Q: An arginine stands beside a patch of hydrophobic side chains on the target, an ArsR family transcriptional regulator from Nitratidesulfovibrio. How does a 66-residue minibinder meet that surface?

Target sequence: METKHAVTLFEALSSGTRLELFRLLIRHAPEGLVAGDIARLLGISASNLSFHLKALVHAGLITVEKEGKFLRYRAEIPLMLDLIAYLTSECCSGNPEQCQNFRKASKVVPQVLPENA

Starting binder: SSSSSGEMEALERAYPAVRAFLEELEEELRREGGSSSSEELRIMEEAASALLDIMEDILAVYRARS

Backbone model:
Amino acid sequence: METKHAVTLFEALSSGTRLELFRLLIRHAPEGLVAGDIARLLGISASNLSFHLKALVHAGLITVEKEGKFLRYRAEIPLMLDLIAYLTSECCSGNPEQCQNFRKASKVVPQVLPENA
Amino acid sequence: SSSSSGEMEALERAYPAVRAFLEELEEELRREGGSSSSEELRIMEEAASALLDIMEDILAVYRARS
């Protein structure tokens, strides 16, 4: 995963509504939910939901499938796992400067965190 | 996929590390007293908190299906 892609994913999730929407779809994986059920469960209007769904689809965090007259949305859990792997790698093994900042802030015993040998 | 148990184990191993980072970020924010110089630190703490929540949700789904 490229750093620019990871930033795009975080920007897509930086809305409280979009974060809750994405987490809702995770909890309903793998089946996902149709738009009407999402709007009901989140307590938001269909037009407001449509705006947020488009942003998440554009980022690739959710997919949409047409089921007759309805649209079904699913969380892209593999992409989220890639983001998690990217962040844990960059924090501790991929970029020592960023891990160094966290270690300085913590003042915790550093031998429990792996150093790049 | 057929490797979902491996992904669950990887998430379970990563969770304490991410939680420890979140706790360190929260402590650093507390020491900063909420100063504006900590804006980047606050953004990182919010991102780490959201990441933890998402990891918990994914783990719960995988555990319910295994």

A: The structures and binding effects discussed here are all inferred by computation, not observed. The arginine is the target's R23, which forms salt bridges with D53 and D57 on the binder's helix 2. Along that helix, L51, I54 and I58 cover a patch that includes target L19, F22, I26, M80 and I84. Binder helix 1 reaches target L81 and F102.

Q: What does A17->I do on the binder's helix 1?

A: The predicted effect is positive. A17 has no steady contact, whereas isoleucine reaches target T88, C92, G94 and P96. The binder shifts, losing contacts from L11 to target I84 and from A47 to target F10, but the newly covered surface probably outweighs them. I17 enters the running best.

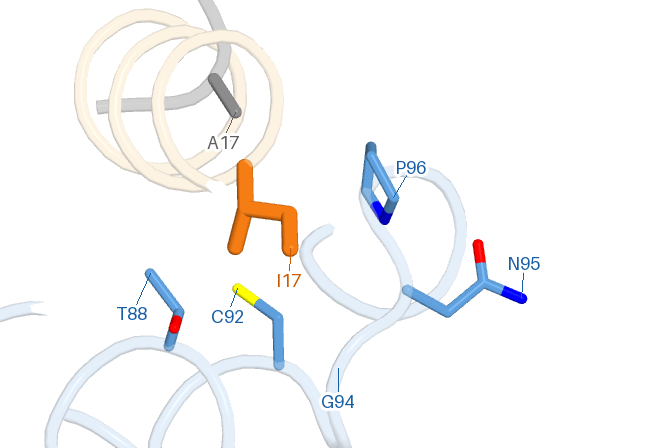
A17->I beside target T88, C92, G94 and P96, with the old side chain gray, the new one orange and target residues blue. These views use one predicted model apiece and draw its polar contacts as dashes; the description keeps to bonds found in a majority of the models.

Q: And D53->E/D57->V, on helix 2?

A: This is a large predicted loss, with no reliable placement of the binder. In the running best, both aspartates pair with target R23, and D57 also pairs with R27. Glutamate keeps its charge and valine does not, making position 57 the likelier cause, though the round cannot separate them.

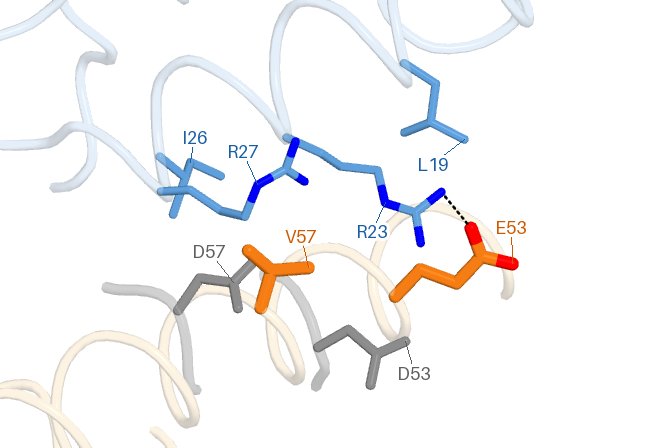
D53->E/D57->V near target L19, R23, I26 and R27.

Q: What about E28->Y, on helix 1?

A: It is predicted to be damaging, and the complex becomes uncertain. E28 has no steady target contact to lose, so the contacts do not explain this result.

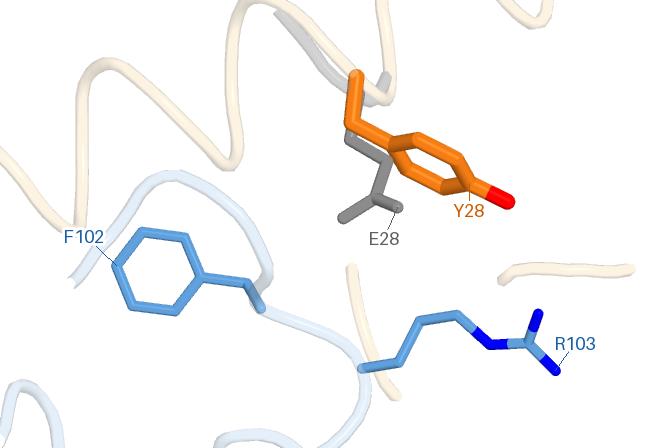
E28->Y laid onto the earlier pose, near target F102 and R103.

Q: How does F21->M/D53->L fare, with a change on each helix?

A: It gives a predicted gain. Flexible methionine touches target C91 and F102, as phenylalanine does. Leucine gives up the salt bridge but still lies against target R23, whose long stem can suit a hydrophobic neighbor. As the binder shifts, A47 regains target F10, and D57 packs against R23 while I54 leaves it. Neither change can be credited alone, and both are carried forward.

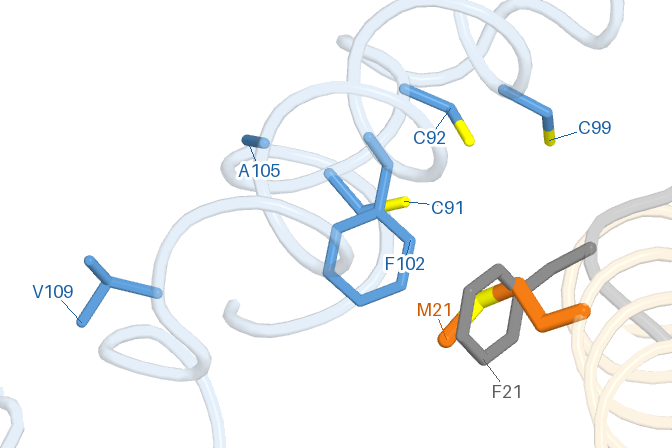
F21->M among target C91, C99 and F102.

Q: What happens with I54->K, on helix 2?

A: The predicted effect is strongly negative, and no dependable pose emerges. I54 sits against target L19, F22 and M80. Lysine would bring a charge into that hydrophobic pocket, probably with nothing to offset its burial.

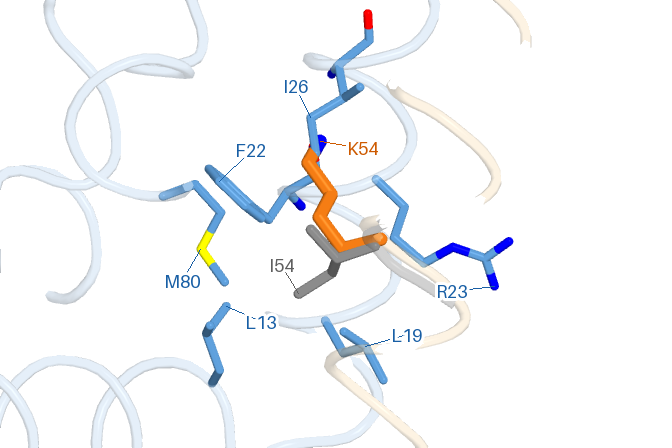
I54->K laid onto the earlier pose, among target L13, L19, F22 and M80.

Q: And A50->P, a turn earlier?

A: That is a predicted loss. Both residues touch target L19, so the cause may lie in the backbone: proline cannot donate a helical hydrogen bond and tends to bend a helix.

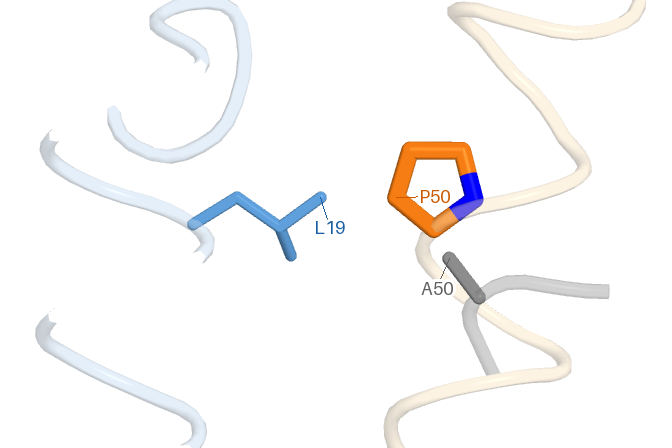
A50->P beside target L19.

Q: What does A47->N do on the same helix?

A: It is predicted to be highly advantageous. Alanine touches only target F10. Asparagine keeps that contact, adds F102 and forms a hydrogen bond with S106, suggesting a good match to a spot that mixes aromatic rings with a hydroxyl. The binder shifts too: I17 trades target T88 for C91, and M21 leaves C91 for G94 and P96. N47 joins the running best.

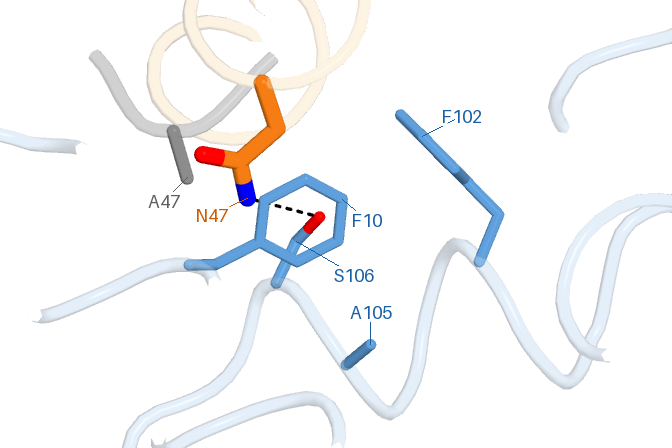
A47->N with target F10, F102, A105 and S106.

Q: How about L11->W/E24->Y, both on helix 1?

A: A large loss is predicted. Tryptophan keeps leucine's contacts with target L81 and I84 and adds I77 and M80, while position 24 moves from target P96 to Q98 and F102. The binder is displaced, and E7, I17 and M21 lose their respective contacts with target L81, C91 and G94. The larger rings may disturb the fit, but either change could be responsible.

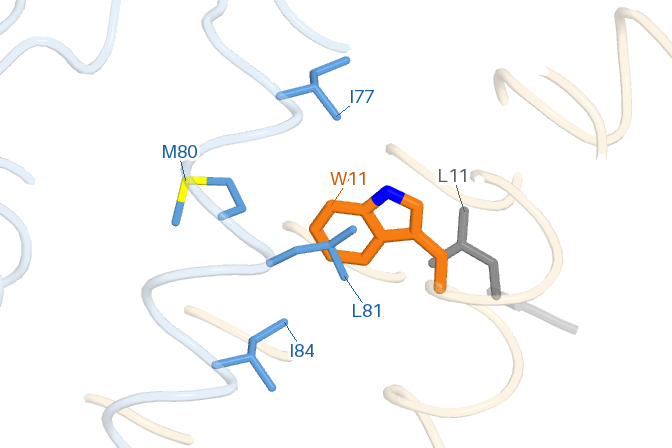
L11->W against target I77, M80, L81 and I84.

Q: And I58->L, on helix 2?

A: It is predicted to be tolerated, with no clear difference. Leucine retains target I26 and I77 but loses M80, and a few contacts elsewhere rearrange. Either hydrophobic shape seems to serve, and the running best keeps I58.

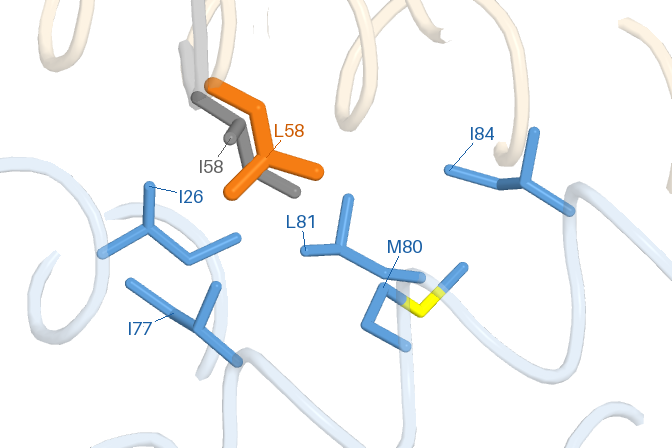
I58->L near target I26, I77 and M80.

Q: What comes of A10->Q/A14->W, on helix 1?

A: The predicted effect is neutral. Position 10 stays off the target. A14 only grazes target I84 and T88, while tryptophan lies against L81, I84 and A85. Other contacts form, but M21 and L25 lose target P96, perhaps cancelling any benefit. Neither change is kept.

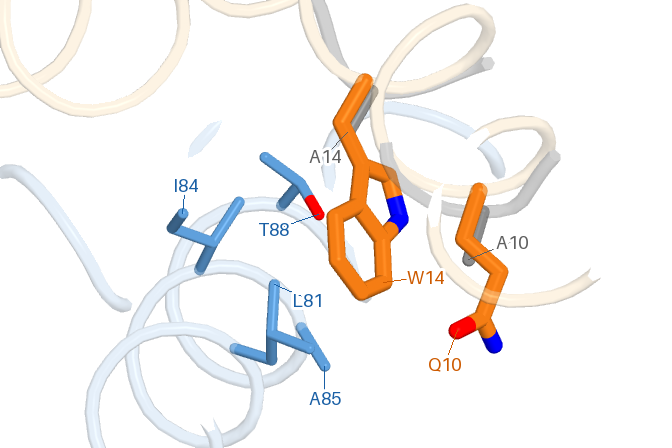
A10->Q/A14->W, with target L81, I84, A85 and T88.

Q: What about A14->W/S49->K, spanning both helices?

A: This pair is also predicted to be tolerated, without a gain. W14 covers the same target residues, and neither serine nor lysine at 49 makes steady contact. Taken together, these rounds suggest that tryptophan fits at 14 but adds little. The running best stands.

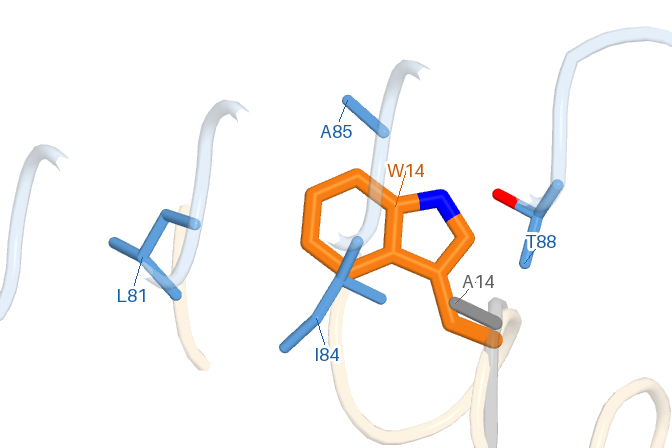
A14->W beside target L81, I84, A85 and T88.

Q: How does M21->R/I43->R fare?

A: The predicted effect is negative. On helix 1, M21 nestles among target G94, P96, C99 and F102, of which arginine keeps only F102. On helix 2, I43 rests on target S106, which arginine merely brushes. Binder E24 and L25 also lose target P96, and E40 loses its salt bridge to R103. Long, charged side chains may fit these spots poorly, though their separate effects are unknown.

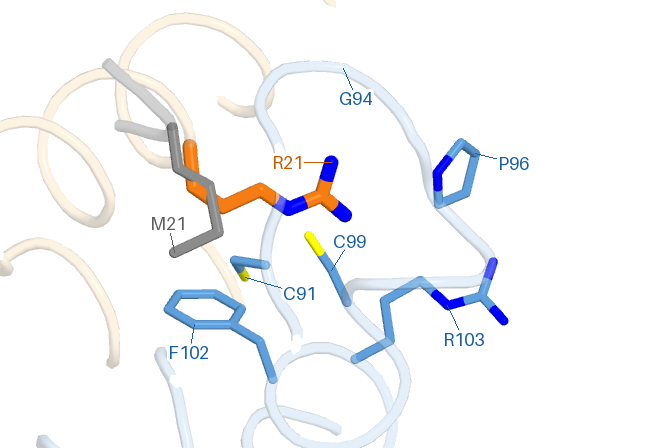
M21->R near target G94, P96, C99 and F102.

Q: And E7->Q/N47->L?

A: The pair is predicted to be very damaging. Q7 on helix 1 touches target L81 just as E7 does. L47 still meets target F10, F102 and S106 but cannot make the hydrogen bond, and binder M44 and A48 lose S106 and F102, respectively. The missing bond is a plausible cause, although removing the charge at 7 may contribute.

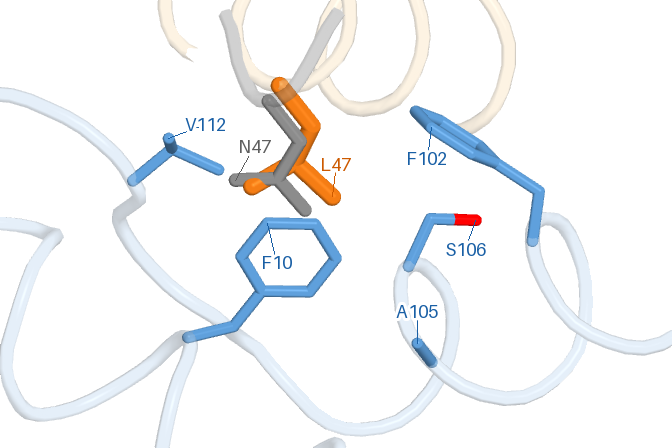
N47->L with target F10, F102 and S106.

Q: What does E40->R do on helix 2?

A: The predicted effect is about nil. Glutamate forms salt bridges with target R103 and K107, whereas arginine puts a like charge near R103. Those bridges apparently matter little, perhaps because water screens them. E40 stays.

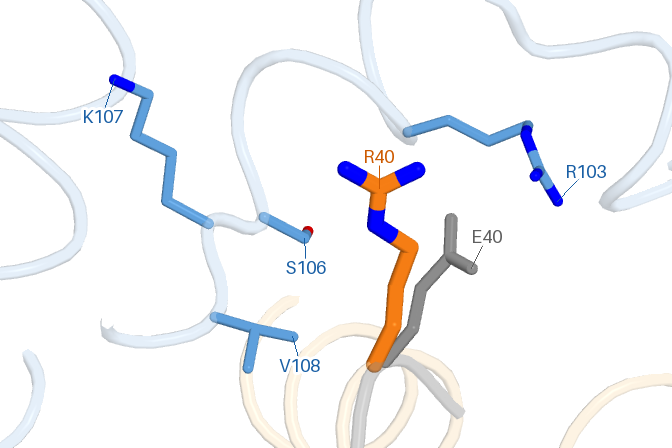
E40->R near target R103 and K107.

Q: And A48->L, further along that helix?

A: Neither a gain nor a loss is predicted. Alanine touches target F102, yet the larger leucine finds no steady contact. I17 picks up target T88 while M21 and L25 lose P96. Extra bulk seems to buy nothing, and A48 remains.

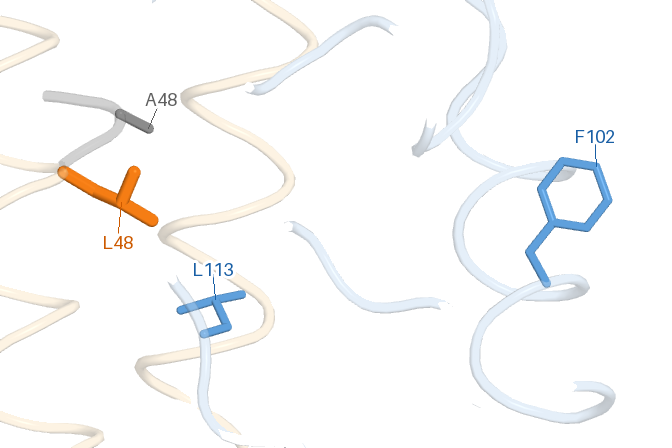
A48->L near target F102 and L113.

Q: What about M21->F/N47->A, restoring the starting residues there?

A: It brings a predicted loss. F21 keeps target P96, C99 and F102 and trades G94 for R103. A47 retains only target F10, giving up F102 and the hydrogen bond to S106. Binder L25, E40 and I43 lose contacts too. This agrees with the predicted gain from A47->N alone, but leaves methionine's own contribution unsettled.

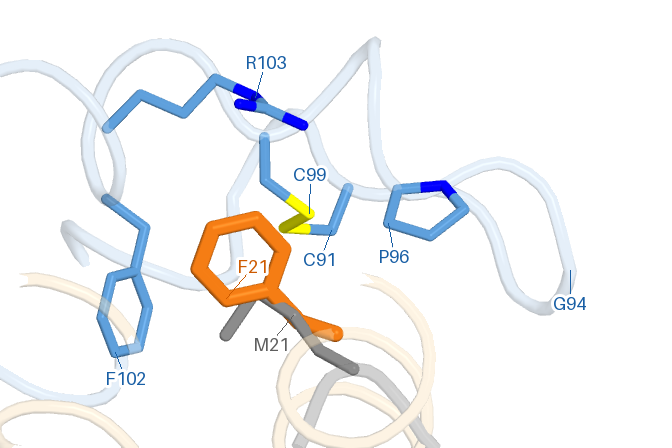
M21->F among target G94, P96, C99, F102 and R103.

Q: Which design comes out best overall?

A: The one carrying A17->I/F21->M/A47->N/D53->L. It has a confidently modelled interface and a large predicted gain over the start.

Final binder: SSSSSGEMEALERAYPIVRAMLEELEEELRREGGSSSSEELRIMEENASALLLIMEDILAVYRARS

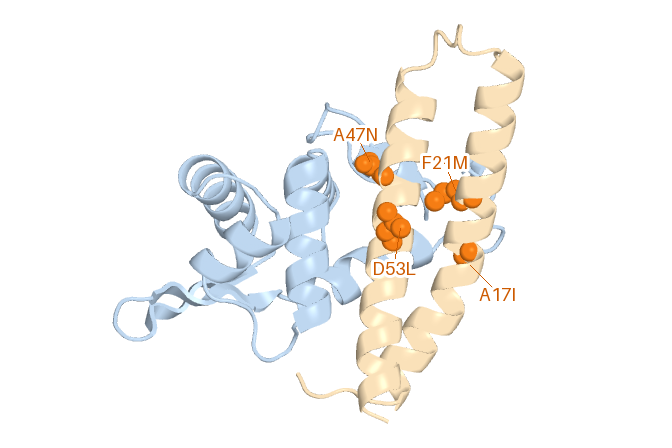
The final complex, with the target pale blue, the binder pale orange and side chains that differ from the start as orange spheres.

Q: What does this target want from a binder?

A: The predictions favor a hydrophobic face on helix 2, with binder I54 against target L13, L19, F22 and M80, flanked by L51, M55, V61 and isoleucine or leucine at 58. They favor asparagine at 47, touching target F10 and F102 while hydrogen bonding to S106. On helix 1, they favor isoleucine at 17 and, less certainly, methionine at 21, against the target stretch from C91 to F102. An aspartate at 57 facing target R23 and R27 looks worth keeping, while 53 can be leucine and the charge at 40 seems dispensable.

They argue against lysine at 54, proline at 50 and tyrosine at 28. On the weaker evidence of paired changes, they also discourage leucine at 47, arginines at 21 and 43, and large rings at 11 and 24. Added bulk at 14 or 48 brings no predicted benefit.